User: The target, the CRISPR-associated endoribonuclease Cas2 from Chloroflexota, ends in an isoleucine, a greasy side chain at the very tip of the chain. Its sequence is: MNDGRSFYVLAYDISDDRRRLKLARLMESLGVRVQGSVFEAYLTATELERLLRRCSKILKKEEDSLRIYRLCTACRENIRTEGKGKITPPPQVTVI

The binder is a nanobody, with residues numbered sequentially along each chain, and it starts as: EVQLVESGGGLVQPGGSLRLSCAASGGEFEYFNIGWFRQAPGKEREFVAAIQQVLGRTAYADSVKGRFTISADNSKNTAYLQMNSLKPEDTAVYYCAKLQFNEWDDWGQGTLVTVSS

In silico complex, binder last:
Amino acid sequence: MNDGRSFYVLAYDISDDRRRLKLARLMESLGVRVQGSVFEAYLTATELERLLRRCSKILKKEEDSLRIYRLCTACRENIRTEGKGKITPPPQVTVI
Amino acid sequence: EVQLVESGGGLVQPGGSLRLSCAASGGEFEYFNIGWFRQAPGKEREFVAAIQQVLGRTAYADSVKGRFTISADNSKNTAYLQMNSLKPEDTAVYYCAKLQFNEWDDWGQGTLVTVSS
Repeated sequence: MNDGRSFYVLAYDISDDRRRLKLARLMESLGVRVQGSVFEAYLTATELERLLRRCSKILKKEEDSLRIYRLCTACRENIRTEGKGKITPPPQVTVI
Repeated sequence: EVQLVESGGGLVQPGGSLRLSCAASGGEFEYFNIGWFRQAPGKEREFVAAIQQVLGRTAYADSVKGRFTISADNSKNTAYLQMNSLKPEDTAVYYCAKLQFNEWDDWGQGTLVTVSS
């Protein structure tokens, strides 16, 4: 798994319905929604930069926020969940 | 609702080429992750190729690497499978599907490719 990809938690706060839906669609294309506005994804540095360029076309800096947490393996293993949900597994080698 | 329609199948001689199309309607095609699968008579459906557009990832089955190329054209809401150097073993019904993380869905009806003298 650690072939240049890192585990990211991506959380956003967007008040406008159209921009929020657009960002959610983008996030769904590359990661797993784990909360209403929180996604998890495995990305290389290049892929993260590509994602950020697309996010910049959607976000309105004065109103919206996007937080991106890069977690090391040990930190990911210590994520605690309560109730419904689970931590996103690494993508399978034979499928995108 | 997302719908995918395959086209471009037909009869071709060994060594020939075909380009399959997977036309999408509904949803926002530029975000779609599209895969091609095939199923020969009496066999299980098998993966052929996939493209993840946002991240620029592609994947191919070992049996088609170097011969098949997957691509997408967002202006036409269409993904393509360019199949070159076709062999009789490539004879199958070809399907496209959309990937929702780890699950393939929205399957098309299929297009028949026959590679025969």

How should I read the results?

Advisor: Every structure and binding effect here is computed, so however believable, none is a measurement. Each step is compared with the incumbent, the best design so far. That is initially the starting nanobody, which the prediction cannot place reliably on the target.

User: Rate serine in place of the binder's Gln100, in CDR3.

Advisor: Harmful, by prediction. Serine is a shorter polar side chain, but neither version docks convincingly, so no contact explains the drop.

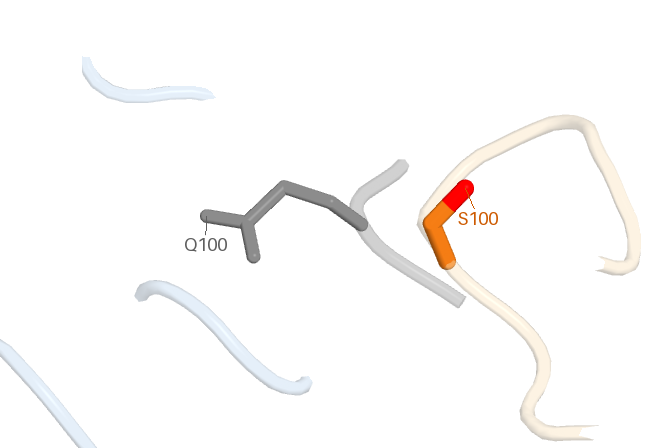
Serine in place of Gln100, with no target residue near enough to draw; close-ups show old side chains in gray, new ones in orange and target residues in blue. In every panel, a dashed line is a polar contact in that particular model; a bond that most other predictions lack is treated as absent in the text.

User: Should tyrosine in place of Phe32, in CDR1, go into affinity maturation?

Advisor: It is optional; predicted binding is about the same. The ring gains a hydroxyl, the placement stays uncertain, and the incumbent keeps phenylalanine.

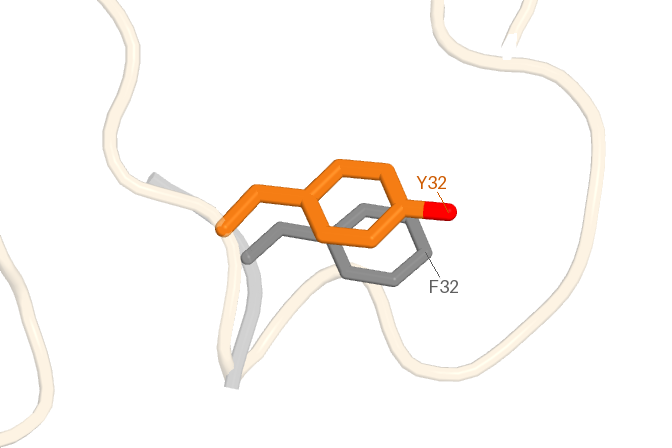
Tyrosine in place of Phe32, with no target residue in range.

User: With methionine in place of Ala50, in CDR2, how would the binder fare?

Advisor: It is predicted to do worse than the incumbent. Methionine needs much more room, though without a trustworthy pose I cannot blame crowding.

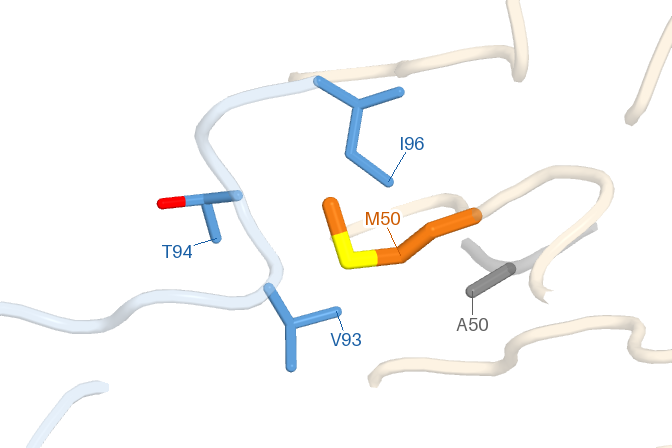
Methionine in place of Ala50, with target Val93, Thr94 and Ile96.

User: Tell me if binding is compromised by aspartate in place of Asn33, in CDR1, with asparagine for Gln53 and glutamate for Arg57, in CDR2.

Advisor: Yes, the prediction is weaker. The loops become more negative, but no dependable interface appears and the changes cannot be judged separately.

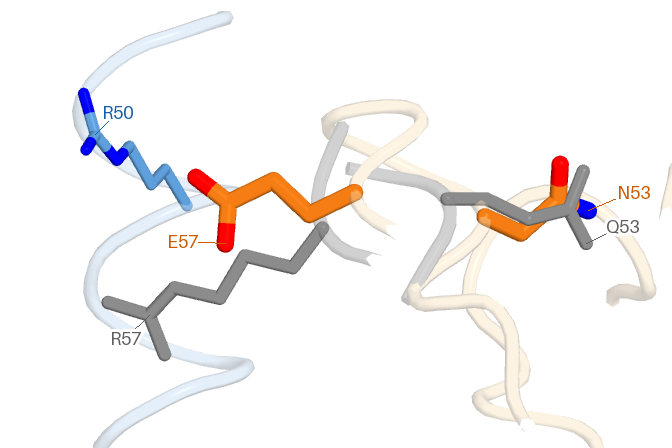
Glutamate for Arg57 and asparagine for Gln53, with target Arg50 and the old binder overlaid on the new pose.

User: Would glutamine in place of Val54, with glutamate in place of Arg57, bind less well?

Advisor: Yes, less well, as modelled. CDR2 loses a hydrophobic side chain and has a charge reversed. Glu57 recurs from the previous step, but it is never tested alone, and the pose remains unresolved.

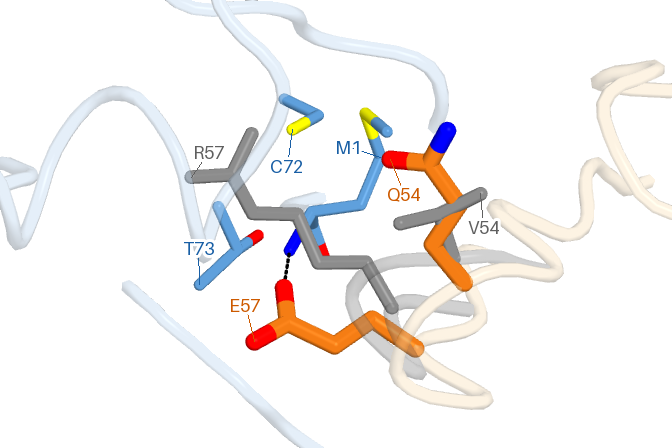
Glutamate for Arg57 and glutamine for Val54, with target Met1, Cys72 and Thr73 and the old binder overlaid on the new pose.

User: Give a verdict on tyrosine in place of Val54, aspartate in place of Leu55 and tryptophan in place of Gly56: tighter, looser or the same?

Advisor: Looser, by prediction. Bulky rings now flank an acid in CDR2, a drastic rewrite that yields no reliable contacts to interpret.

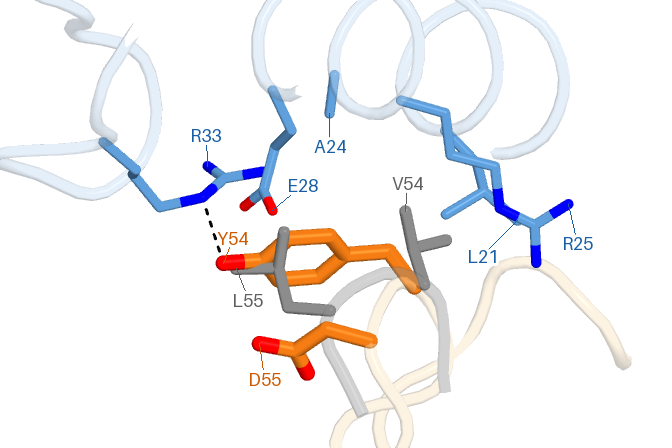
Tyrosine for Val54 and aspartate for Leu55, with target Leu21, Arg25 and Glu28 and the old binder overlaid on the new pose.

User: Rate arginine in place of Tyr31, in CDR1.

Advisor: Most likely harmful to predicted binding. An aromatic ring gives way to a positive charge, and the binder still has no settled position, so the cause is unclear.

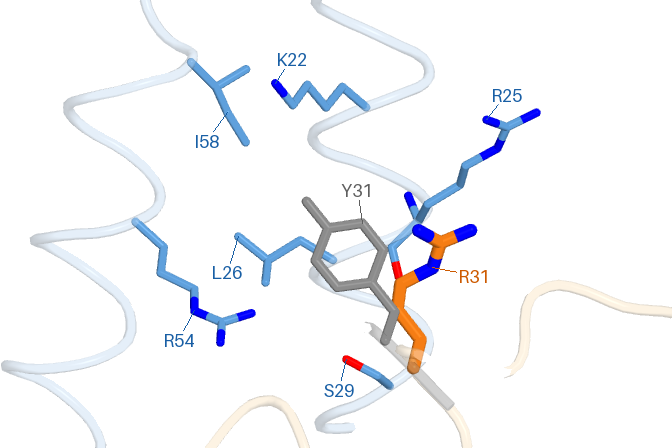
Arginine in place of Tyr31, with target Lys22, Arg25, Leu26 and Arg54.

User: Should leucine in place of Tyr31, together with serine in place of Gln100, go forward?

Advisor: Yes; the pair is predicted to boost binding, and both changes enter the incumbent. A credible pose now emerges, with the binder's Leu31 resting against Arg25 and Leu26 on a target helix. Leucine suits both another leucine and the hydrocarbon stem of an arginine. Ser100 makes no lasting contact and scored poorly alone, so I infer that Leu31 drives the gain, at least alongside serine.

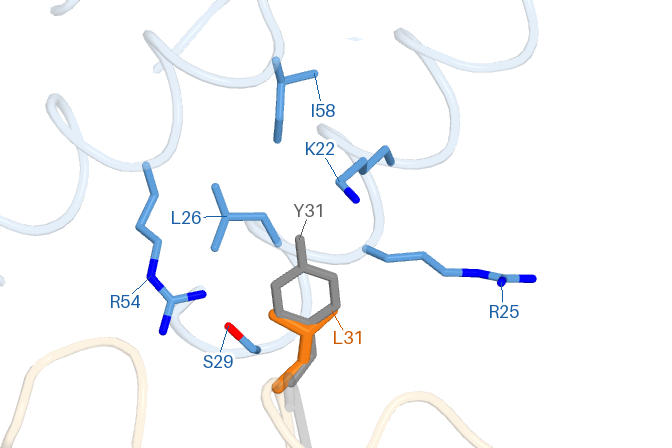
Leucine in place of Tyr31, with target Lys22, Arg25 and Leu26.

User: How would the binder fare with aspartate in place of Glu30, valine in place of Gly56 and arginine in place of Phe101?

Advisor: Better than the incumbent, in the prediction, and all three are kept. In CDR1, Glu30 only grazes target Arg54, whereas the shorter Asp30 forms a salt bridge with it. In CDR2, Val56 offers a side chain to lean on target Arg50, which glycine hardly reaches, and the binder's Val54 picks up target Leu30. In CDR3, Phe101's contact with target Val32 disappears, and Arg101 finds no steady partner. The gains seem to outweigh that loss, but no single change can claim the credit.

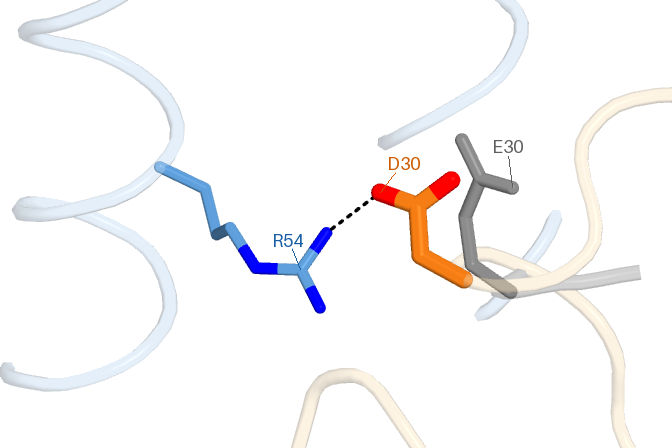
Aspartate in place of Glu30, with target Arg54.

User: Tell me if proline in place of Gln53 compromises binding.

Advisor: It doesn't; predicted binding is far stronger, and Pro53 joins the incumbent. Neither residue holds a contact with the target, so the effect looks indirect. The binder's Glu28 gains salt bridges to target Lys22 and Arg54, and Leu31 now also meets Lys22. Meanwhile the binder's Gln52 gives up a hydrogen bond to the backbone of target Ser29, and Val54 leaves target Leu30. Proline restricts the backbone, so it may shape CDR2 in a way that seats CDR1 better.

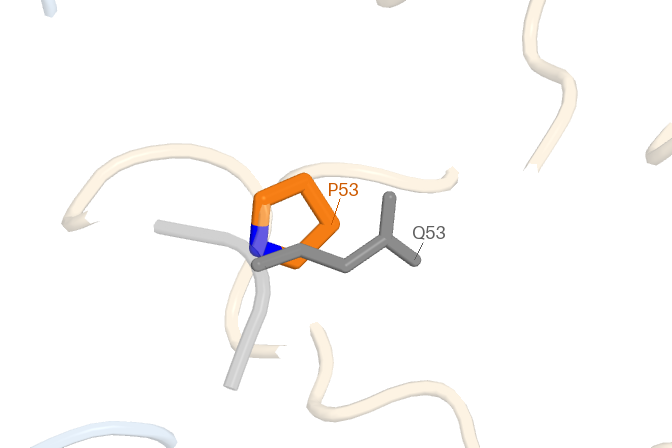
Proline in place of Gln53, with no target residue close enough to show.

User: Would arginine in place of Leu55, tryptophan in place of Val56 and phenylalanine in place of Arg57 bind less well?

Advisor: Yes, far less well by prediction, and the pose becomes unreliable. In the incumbent, Leu55 nestles among target Leu30, Leu43 and Glu47, while its backbone hydrogen-bonds to Arg50. Val56 leans on that same arginine. The binder's Arg57 forms a salt bridge with target Glu47 and a hydrogen bond to the backbone of Tyr42, despite the like charge of Arg5 nearby. Putting charge in a greasy spot and removing it from a polar one could both hurt, as could tryptophan's bulk.

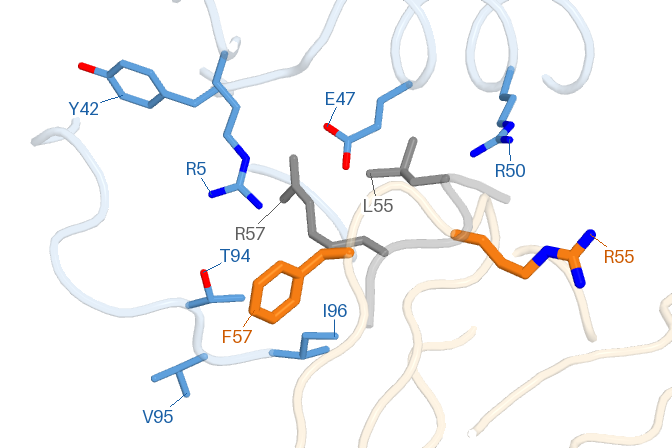
Arginine for Leu55 and phenylalanine for Arg57, overlaid on the earlier pose, with target Arg5, Tyr42, Glu47 and Arg50.

User: What is the verdict on arginine in place of Leu55, tyrosine in place of Arg57 and isoleucine in place of Thr58?

Advisor: Much looser, as computed, again without a dependable pose. Thr58 only brushes target Thr94, so it has little contact to lose. Val56 is intact this time, which casts suspicion on the loss of Leu55's packing and Arg57's salt bridge, without separating them.

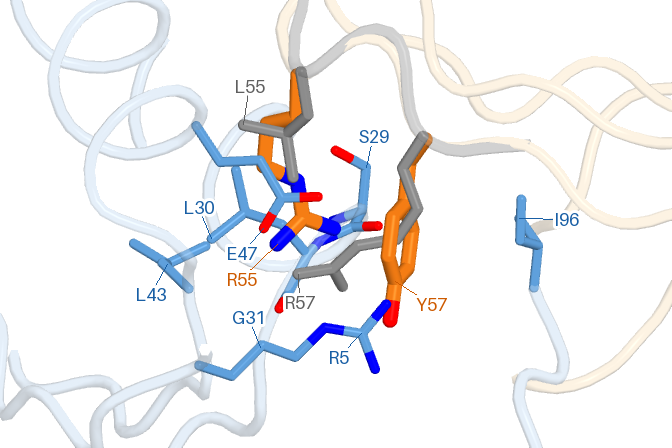
Tyrosine for Arg57 and arginine for Leu55, overlaid on the earlier pose, with target Arg5, Leu30, Leu43 and Glu47.

User: Rate arginine in place of Ala59, in CDR2.

Advisor: Most likely neutral, going by the prediction. Alanine sits against the target's terminal Ile96, while arginine just skims it. That contact appears to tolerate loosening, but the incumbent keeps alanine.

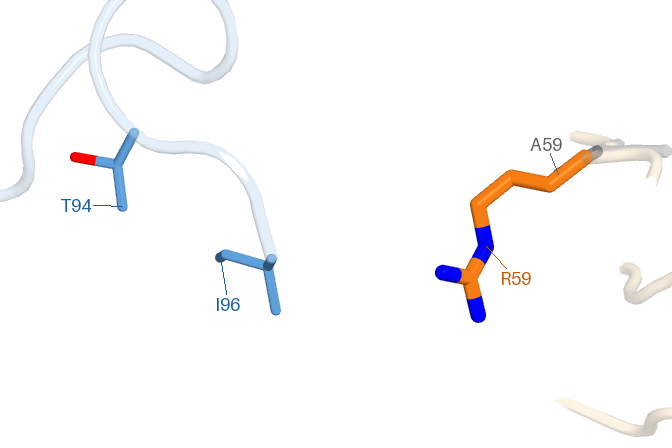
Arginine in place of Ala59, with target Thr94 and Ile96.

User: Should phenylalanine in place of Leu55 go into affinity maturation?

Advisor: No; it is predicted to undermine binding severely. The ring still touches target Leu30 and Glu47 and reaches Leu51, but the contact with Leu43 and the backbone hydrogen bond to Arg50 are gone. New packing of the binder's Glu28 on target Lys22, and of Val54 on Arg50, does not compensate. This change stands alone and keeps the position hydrophobic, so I infer that leucine's size and branched shape matter.

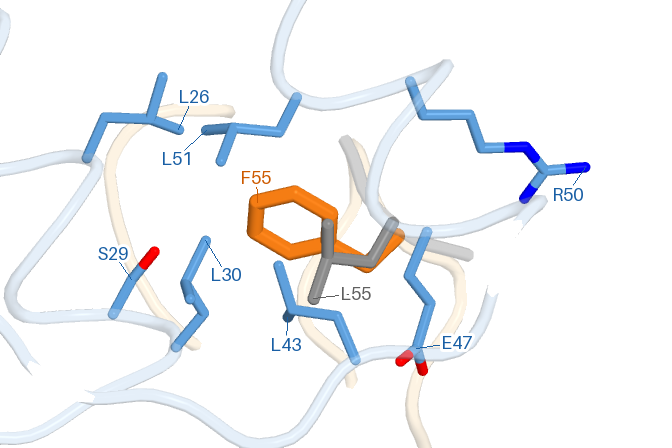
Phenylalanine in place of Leu55, with target Leu30, Leu43, Glu47, Arg50 and Leu51.

User: How would the binder fare with leucine in place of Ala50, leucine in place of Ile51 and proline in place of Thr58?

Advisor: Far worse, by prediction, with no reliable docking. Ala50 lies against target Ile96, Ile51 has no regular target partner, and Thr58 is marginal at Thr94. Leucine at 50 may crowd Ile96, which would fit the earlier methionine result. Equally, proline may distort the backbone, or Leu51 may disturb the binder's own packing.

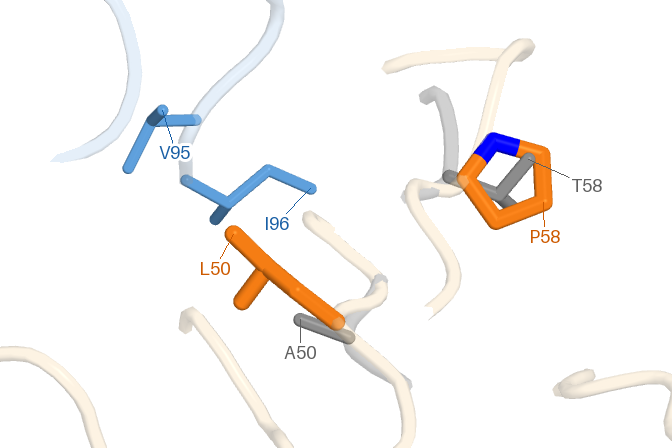
Leucine for Ala50 and proline for Thr58, overlaid on the earlier pose, with target Val95 and Ile96.

User: Tell me if asparagine in place of Gln52, in CDR2, compromises binding.

Advisor: Yes, predicted binding drops. Glutamine both hydrogen-bonds to target Ser29 and packs against it. Asparagine, a carbon shorter, keeps the bond and adds another to the serine's backbone, yet loses the packing. Extra hydrogen bonding apparently cannot replace a snug fit.

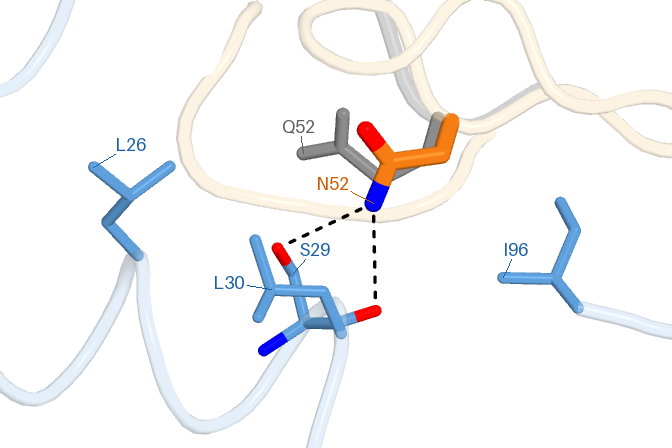
Asparagine in place of Gln52, with target Leu26, Ser29 and Leu30.

User: Would leucine in place of Phe32, leucine in place of Ile51 and phenylalanine in place of Leu55 bind less well?

Advisor: Yes, much less well in the prediction, and the placement turns uncertain. The binder loses the Phe32 ring that lies on target Arg25, as well as Leu55's fit against target Leu30 and Leu43. Phe55 alone already carries a large predicted cost, so this step says little about either new leucine.

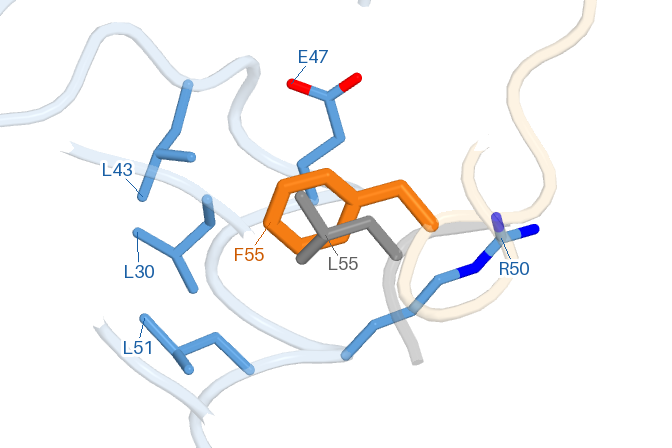
Phenylalanine in place of Leu55, with target Leu30, Leu43, Glu47, Arg50 and Leu51.

User: Give a verdict on arginine in place of Gln52.

Advisor: Far looser, as modelled. Arginine hydrogen-bonds to the backbone of target Ser29 but lacks glutamine's side-chain bond and packing there. CDR1 suffers too: Glu28 loses its salt bridge to target Arg54, Leu31 leaves Lys22, and Phe32 leaves Arg25. The longer, charged side chain may push the binder out of register. Taken with asparagine, this suggests glutamine has the length that fits.

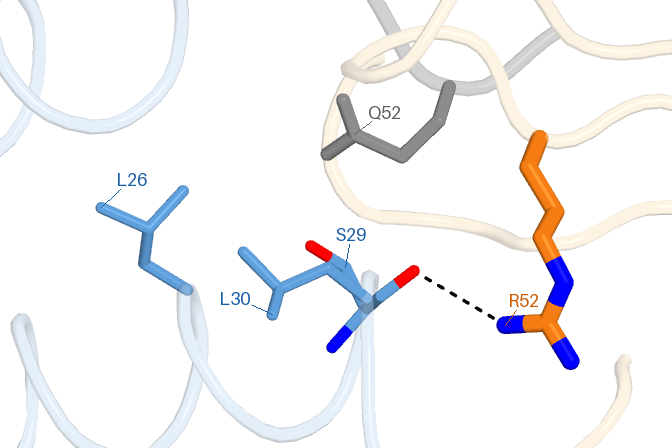
Arginine in place of Gln52, with target Leu26, Ser29 and Leu30.

User: Which design comes out best overall?

Advisor: The incumbent carrying Asp30, Leu31, Pro53, Val56, Ser100 and Arg101. It has a confidently modelled interface and is predicted to bind far better than the start. Its sequence is: EVQLVESGGGLVQPGGSLRLSCAASGGEFDLFNIGWFRQAPGKEREFVAAIQPVLVRTAYADSVKGRFTISADNSKNTAYLQMNSLKPEDTAVYYCAKLSRNEWDDWGQGTLVTVSS

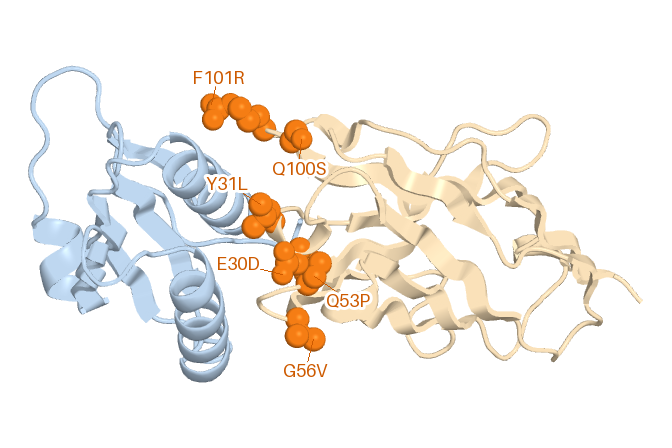
The whole final complex, with the target pale blue, the binder pale orange and side chains that differ from the start as orange spheres.

User: What does this target want from a binder?

Advisor: The predictions favor acids and hydrophobic side chains in CDR1, facing the target's basic helices. Glu28 pairs with target Lys22 and Arg54, and Asp30 with Arg54. Leu31 covers target Lys22 and Arg25, and Phe32 also rests on Arg25.

In CDR2 they favor exact shape. The clearest evidence is for glutamine at 52 against target Ser29, proline at 53, presumably to set the loop, and leucine at 55 against target Leu30, Leu43 and Glu47. Less directly supported are valines at 54, on target Leu26 and Arg54, and at 56, on Arg50, plus arginine at 57 for target Glu47 and Tyr42. The target's terminal Ile96 is cradled by the binder's Asn33, Ala50, Ala59, Leu99 and Trp104, with some latitude at 59.

The predictions argue against phenylalanine at 55, asparagine or arginine at 52, and combined changes that remove Leu55 and Arg57. More tentatively, they disfavor bulk at 50 and arginine at 31.